A tyrosine on a beta strand sits in the middle of this binding site, with a phenylalanine nearby and charged side chains around the edges. The target is a DUF5666 domain-containing protein from Pseudomonadota, and the binder is a nanobody. All structures and outcomes here come from computational prediction, not from measurement.

Target sequence: MKQFKTLLTQLLVITSLMLPWATTAALETFEKAGHITSIGYDTFTMRDQKYRISPSAQLKSNDASRNKFSDFKKGDEIYFKGKILNGVFYVDIIFYEKPDLS

Starting nanobody: QVKLQESGGGLVQPGESLTLSCAVSVRISGFLRLGWYRQAPGKQREMVASIDSDGDTYYLDSVKGRFTVSRDNTKNTVKLQMNSLKPEDTAIYYCNARVFRGYDLVSYWGQGTQVTVSS

Backbone model:
Amino acid sequence: MKQFKTLLTQLLVITSLMLPWATTAALETFEKAGHITSIGYDTFTMRDQKYRISPSAQLKSNDASRNKFSDFKKGDEIYFKGKILNGVFYVDIIFYEKPDLS
Amino acid sequence: QVKLQESGGGLVQPGESLTLSCAVSVRISGFLRLGWYRQAPGKQREMVASIDSDGDTYYLDSVKGRFTVSRDNTKNTVKLQMNSLKPEDTAIYYCNARVFRGYDLVSYWGQGTQVTVSS
């Protein structure tokens, strides 16, 4: 009787602590703006953080010279959003706008 | 709705300083980019200074070293310190904010504050 009640109490505490943590980790997202510091095939860096472009990522651009990811260059300013999964930053959408001088 | 209200504009002599302030009606900690634009009569609006969510700043070349942009997330304000003002700095100055609303990138603008540097 005592051992059974103690085990149930310990299980409830462990379960309660795990559920909130797991839910929070599954919802981790990011949003960033800045200038590309380096560019790879399906990745880029900004301020020493590496970002991977998801296969289904959307690109929204007001400039025909930047209509696909392969058009981007070091120094381009972008706004982007995505998810963090297993420590990897996956980008789901990128916005490019011509520099504000017009 | 997000509202931006500029203040601190005025008439000054060349070489003097002004501090512009932009009060934002919501918390600014989640905004991607905050900054200042200006427009002189008959000219296109141009970016003057901006600060991103990581605290990096960007400046129009003609104001580098004279102007400083900063943000105060506690007071929900963005400031532009303008030193060594010149007649060519005369313009209406607008506060701007960029933020994601869902998967849309949205801009908010203030009404503007006049800065006049006598010639």

Residues are numbered sequentially along each chain, without an antibody numbering scheme. That central tyrosine is the target's Y79, and the nanobody begins with L32 and R33 of CDR1 and R98, F100 and L105 of CDR3 against it. In CDR2, D52, D54 and D56 pair with the target's R47. Each round mutates the parent sequence, meaning the best design so far.

## Round 1: V99L

What happens when V99 in CDR3 becomes leucine? The design ranks about the same, and the parent sequence stays. Neither side chain makes lasting contact with the target, so the extra carbon probably has nothing to engage.

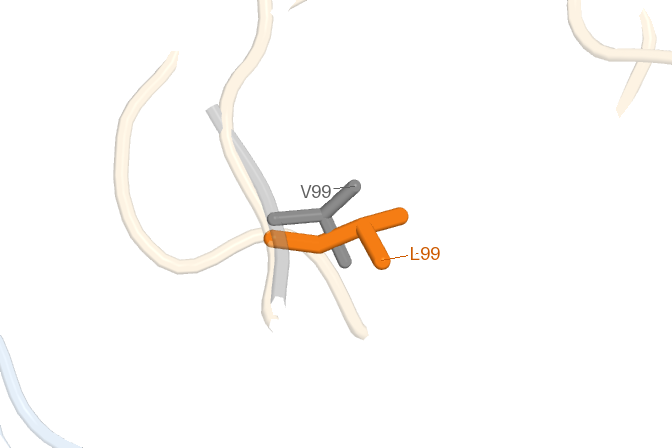
V99L has no target residue near enough to draw; in the close-ups, old side chains are gray, new ones orange and target residues blue. In every panel, a dashed line is a polar contact in that particular model; the description keeps to bonds found in a majority of the models.

## Round 2: D56S, Y58K, L105R

How do D56S and Y58K in CDR2 fare alongside L105R in CDR3? The variant ranks far worse and is dropped. In the parent sequence, D56 forms a salt bridge with the target's R47, Y58 rests against its H35, and L105 covers its Y79 and F95. No reliable complex is predicted for the variant. Removing an acid and adding two positive charges could disturb any of these contacts, and the effects cannot be separated.

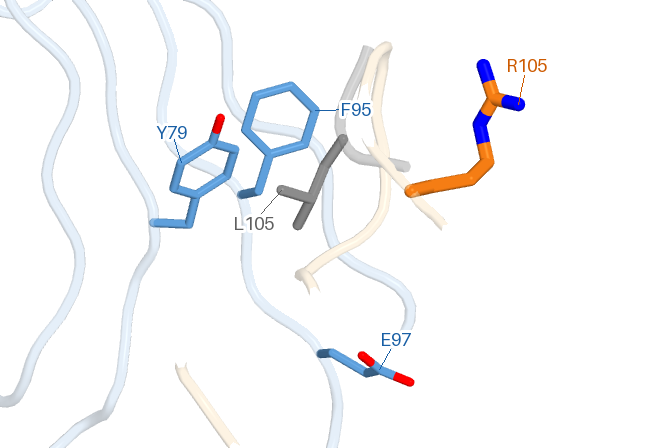
L105R is shown with target residues Y79, F95 and E97.

## Round 3: D54E

Does lengthening a CDR2 acid with D54E matter? The ranking is essentially unchanged, so aspartate stays. D54 forms salt bridges with the target's K32 and R47. Glutamate keeps the bridge to K32 and still lies against R47, but no longer pairs with its charge. That pairing appears dispensable.

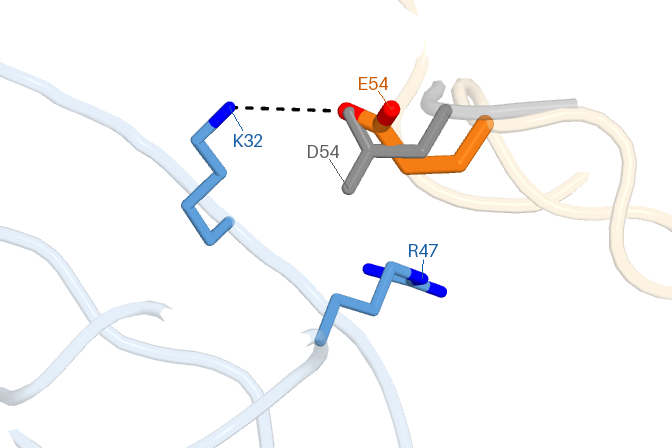
D54E is shown with target residues K32 and R47.

## Round 4: R33K

What comes of exchanging one positive side chain for another with R33K in CDR1? It ranks better and joins the parent sequence. Arginine forms a salt bridge with the target's E77 and both touches and hydrogen-bonds to its Y79. Lysine gives up the hydrogen bond, keeps the bridge and lies against both residues. Its slimmer tip may fit this space more easily while supplying the same charge.

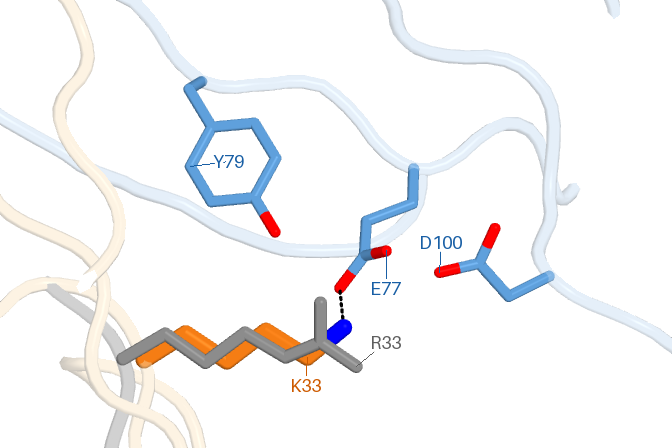
R33K is shown with target residues E77, Y79 and D100.

## Round 5: S53Y

What does an aromatic ring do in CDR2, through S53Y? It is expected to hurt, and serine is retained. Neither residue holds a steady contact with the target, so the contacts leave the decline unexplained.

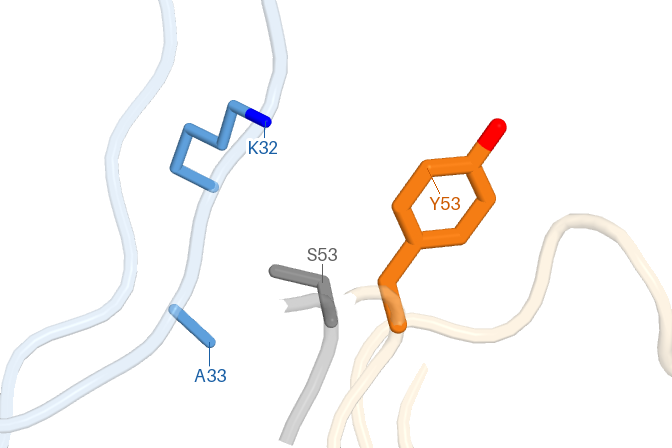
S53Y is shown with target residues K32 and A33.

## Round 6: K33I, D52T, L105M

How does the nanobody respond to K33I in CDR1, D52T in CDR2 and L105M in CDR3? It ranks far worse, and all three are discarded. Isoleucine meets the target's A33 and Y79 but cannot replace lysine's salt bridge to E77. Threonine settles against A33, which D52 only grazes in the current parent sequence. Methionine keeps leucine's contacts with Y79 and F95.

Elsewhere, the binder's L32 reaches A33 and its Y103 and D104 bond to the target's K60, while its D54 slips off R47. Leaving E77 unpaired is a plausible cause of the drop, although no mutation is isolated.

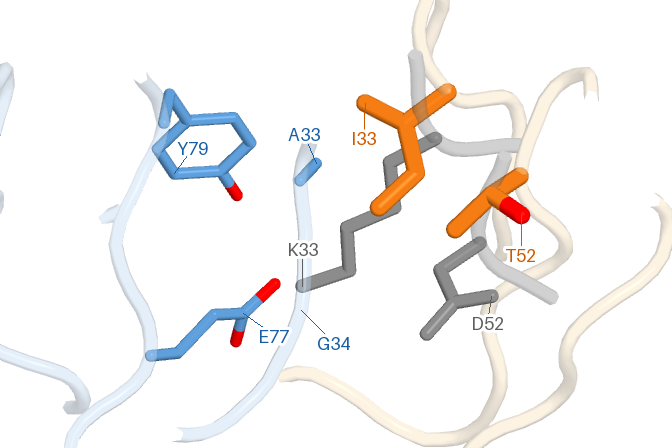
K33I and D52T are shown with target residues A33, G34, E77 and Y79.

## Round 7: L105E

What follows when L105E puts an acid in CDR3? The design ranks far worse, so leucine remains. Leucine lies across the target's Y79 and F95, whereas the glutamate variant cannot be placed with confidence. A carboxylate would have to shed water to sit on those rings, and the target's nearby E97 may repel it.

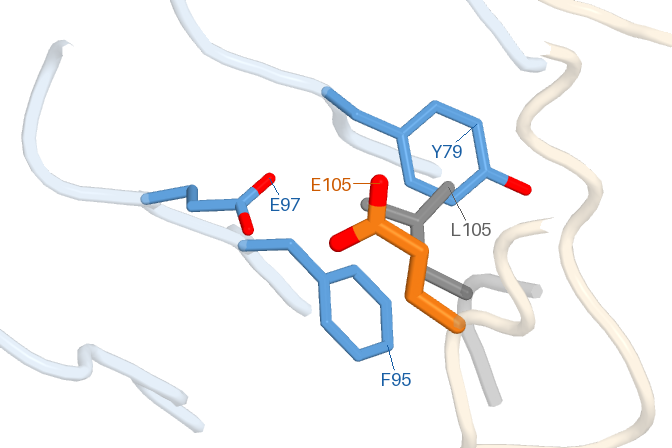
L105E is shown with target residues Y79, F95 and E97.

## Round 8: D104N

Does neutralizing a CDR3 acid with D104N change anything? It is expected neither to help nor to hurt, and is not adopted. Both side chains merely brush the target's F95. The binder's R98 gains a hydrogen bond to the target's Y79, with no evident benefit.

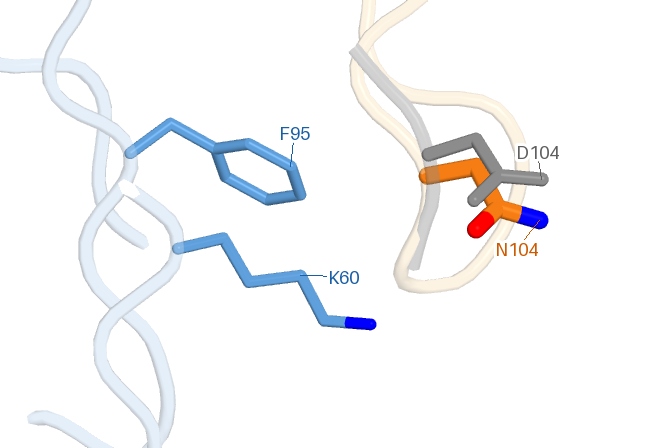
D104N is shown with target residues K60 and F95.

## Round 9: L32F, K33G, R98V

What is the result of combining L32F and K33G in CDR1 with R98V in CDR3? The combination ranks far worse and is set aside. All three original residues touch the target's Y79. L32 also meets its E31 and K32, while K33 and R98 pair with its E77 and E97 respectively. The variant has no dependable predicted structure on the target. Reshaping so much around Y79 while removing those charges may be too disruptive.

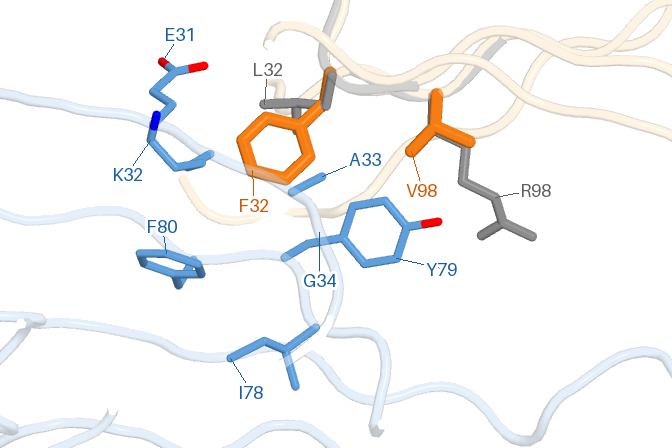
L32F and R98V, overlaid on the earlier design's pose, are shown with target residues including E31, K32 and Y79.

## Round 10: S53D

How does S53D, a small acid in CDR2, compare? It ranks level with the parent sequence, which is kept. Like serine, aspartate finds no stable partner on the target. Taken with S53Y, this suggests that the position tolerates a small side chain more readily than a bulky one.

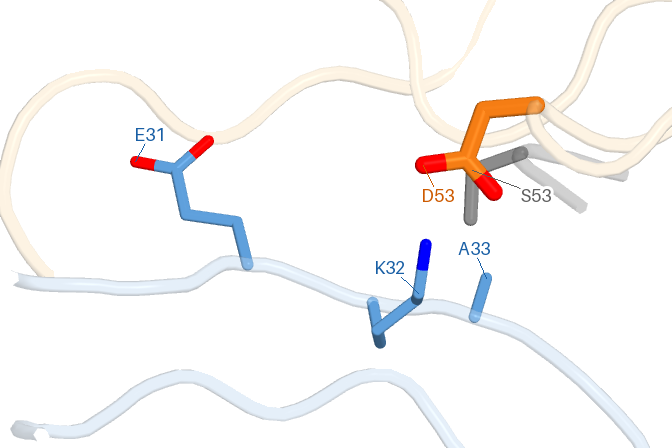
S53D is shown with target residues E31, K32 and A33.

## Round 11: L32R, D52Y, D104L

Where do L32R in CDR1, D52Y in CDR2 and D104L in CDR3 leave the design? It ranks worse, and none is carried forward. Arginine keeps leucine's contacts with the target's E31, K32 and Y79, adding a salt bridge and a backbone hydrogen bond to E31. Where D52 scarcely reaches A33, tyrosine spreads over A33, G34 and H35 and hydrogen-bonds to H35 and E77. Position 104 still only skims F95.

The binder's D54, however, loses its bridge to the target's K32. The new polar bonds may not repay the cost of stripping water from those groups, but the cause is uncertain.

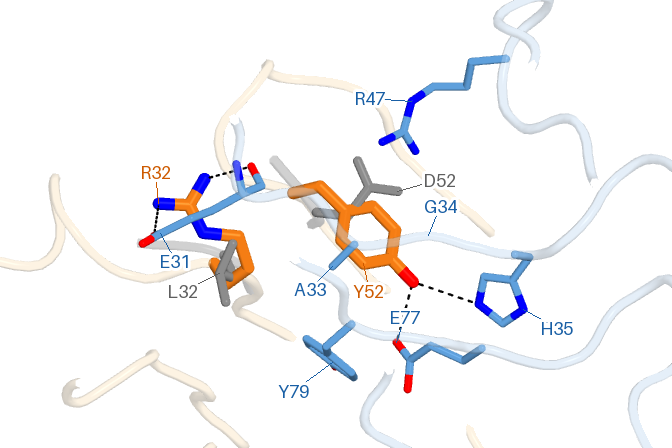
L32R and D52Y are shown with target residues including E31, H35, E77 and Y79.

## Round 12: F100I

What happens when F100I trades a CDR3 ring for a branched side chain? The mutation is expected to help, and it enters the parent sequence. Isoleucine keeps phenylalanine's contacts with the target's Y79, F80, K81 and F95, giving up only E31. Along the loop, Y103 gains a backbone hydrogen bond to the target's K60, D104 forms a salt bridge with that lysine, and L105 reaches E97. A smaller hydrophobic residue may let CDR3 settle more closely.

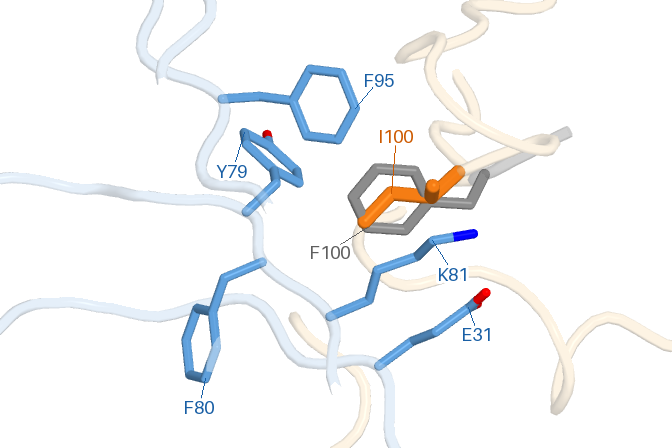
F100I is shown with target residues E31, Y79, F80, K81 and F95.

## Round 13: L32Y, D52E, I100T

How do L32Y in CDR1, D52E in CDR2 and I100T in CDR3 perform together? They rank far worse, leaving the parent sequence in place. There, L32 contacts the target's E31, K32 and Y79, D52 is again paired with R47, and I100 occupies the patch around Y79 and F95. The variant's placement is too uncertain to interpret. Threonine's hydroxyl may suit that patch poorly, though either larger substitution could also be responsible.

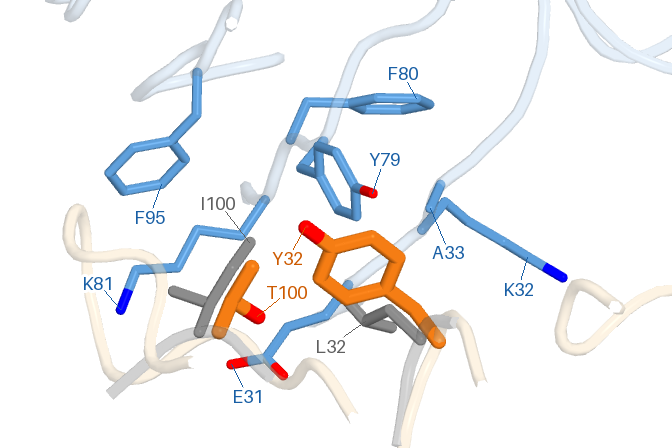
I100T and L32Y, overlaid on the earlier design's pose, are shown with target residues including E31, K32, Y79 and F95.

## Round 14: Y103L

What does Y103L do in CDR3? The ranking hardly moves, and tyrosine stays. Leucine preserves both the contact with the target's I93 and the backbone hydrogen bond to its K60, so the ring seems optional. The binder's D104 loses its salt bridge to K60 at no apparent cost.

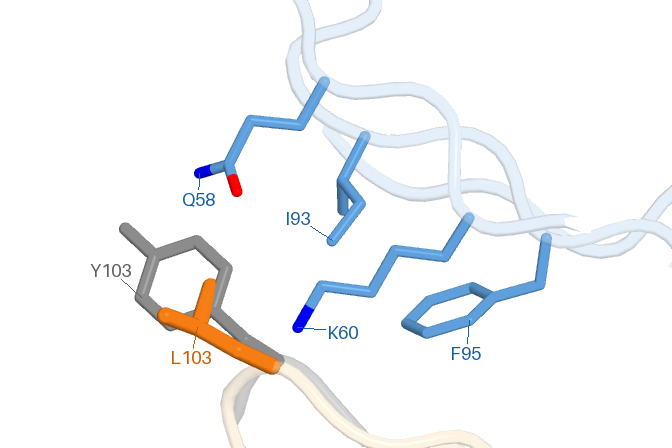
Y103L is shown with target residues Q58, K60, I93 and F95.

## Round 15: I100D

What is the effect of placing an acid in CDR3 with I100D? It is expected to hurt greatly, so isoleucine is kept. Isoleucine nestles among the target's Y79, F80, K81 and F95, but aspartate yields no convincing complex. Despite the nearby lysine, this patch appears to favor a nonpolar partner.

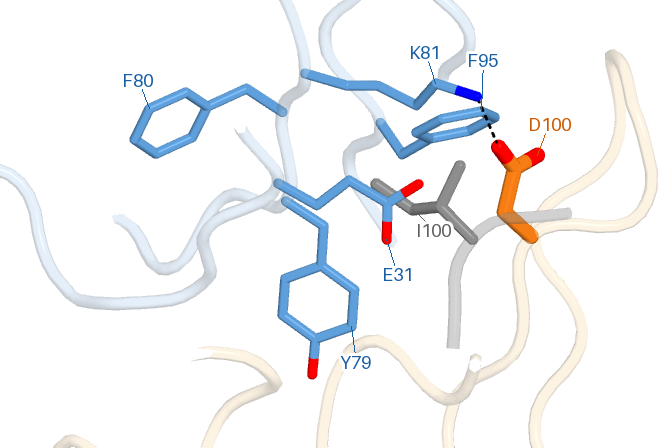
I100D is shown with target residues E31, Y79, F80, K81 and F95.

## Round 16: R98Y, D104E, L105F

How does CDR3 take R98Y, D104E and L105F at once? The variant ranks far worse and goes no further. In the parent sequence, R98 touches the target's Y79 and pairs with E97, D104 pairs with K60, and L105 meets Y79, F95 and E97. The prediction gives no trustworthy arrangement for the new residues. Two added rings might crowd Y79, but neither is tested alone.

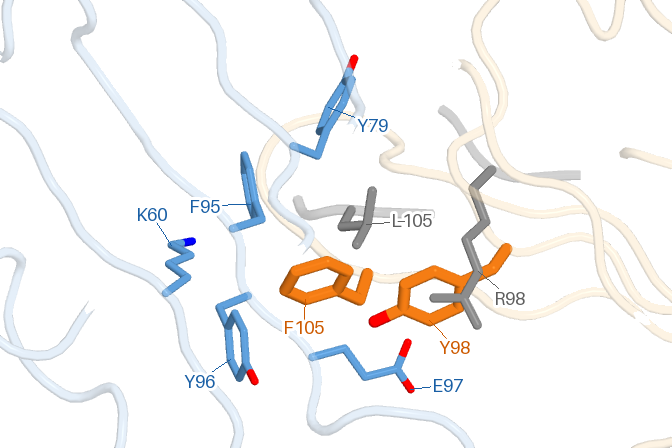
L105F and R98Y are shown with target residues including Y79, F95 and E97.

## Round 17: L105R

What does L105R do by itself in CDR3? It ranks far worse, and leucine stays. Leucine's contacts with the target's Y79, F95 and E97 give way to an unresolved binding mode, even though arginine could in principle pair with E97. Since glutamate also fares badly, this spot seems to disfavor either charge. L105R could therefore be enough to explain round 2.

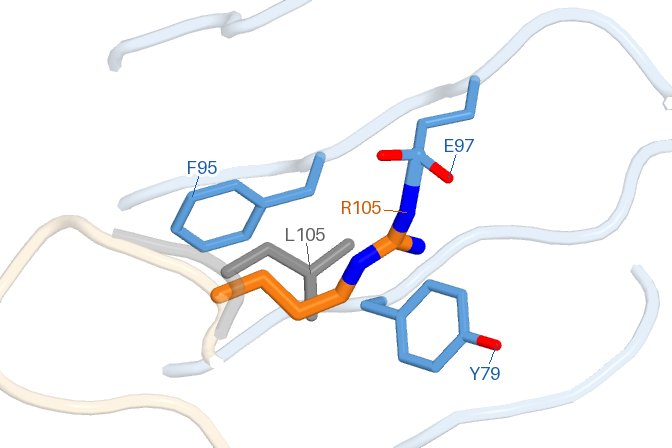
L105R is shown with target residues Y79, F95 and E97.

## Round 18: G30D, D54W, R98N

What comes of G30D in CDR1, D54W in CDR2 and R98N in CDR3? The design ranks better and becomes the parent sequence. Position 30 makes no steady target contact before or after. Tryptophan gives up aspartate's salt bridges and instead lies against the target's K32, M46 and R47. Asparagine keeps arginine's contact with Y79 but loses the bridge to E97.

Nearby, the binder's D52 leaves R47 for G34, while its S53 meets the target's K32 and forms a backbone-to-backbone hydrogen bond with A33. A broad ring covering methionine and the carbon stems of the basic residues may outweigh exposed salt bridges, but the credit belongs to the three mutations together.

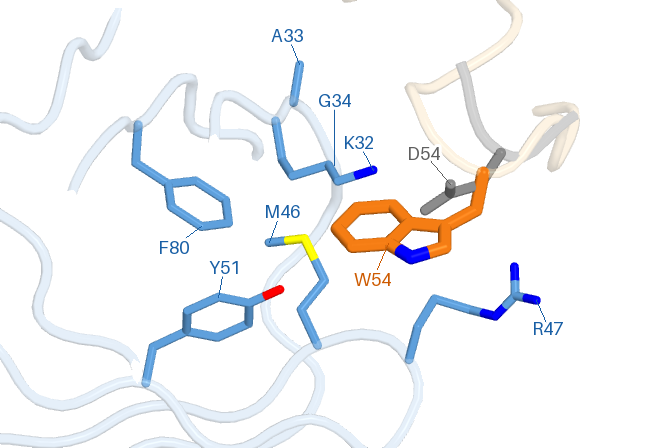
D54W is shown with target residues including K32, M46 and R47.

## What this target wants

The best design carries G30D, R33K, D54W, R98N and F100I. It ranks far better than the starting nanobody, and its interface is predicted with confidence.

Final sequence: QVKLQESGGGLVQPGESLTLSCAVSVRISDFLKLGWYRQAPGKQREMVASIDSWGDTYYLDSVKGRFTVSRDNTKNTVKLQMNSLKPEDTAIYYCNANVIRGYDLVSYWGQGTQVTVSS

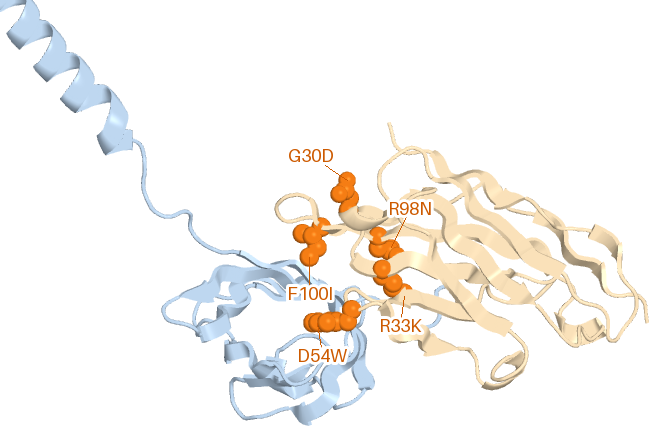
The whole final complex shows the target in pale blue, the binder in pale orange and the side chains that differ from the start as orange spheres.

The predictions favor nonpolar side chains over the target's Y79 and F95: isoleucine at binder position 100 and leucine at 105, with L32 and N98 also bordering Y79. Lysine is preferred at 33, opposite the target's E77. In CDR2, W54 covers the target's K32, M46 and R47, though its benefit is seen only in combination, while D56 pairs with R47 and Y58 meets H35. The binder's backbone at 53, 102 and 103 hydrogen-bonds to the target's A33, K81 and K60 respectively.

Positions 99, 103 and 104 tolerate the single mutations tried. The predictions argue against an acid at 100, either charge at 105 and a bulky ring at 53, and they suggest that extra salt bridges do not by themselves improve a design.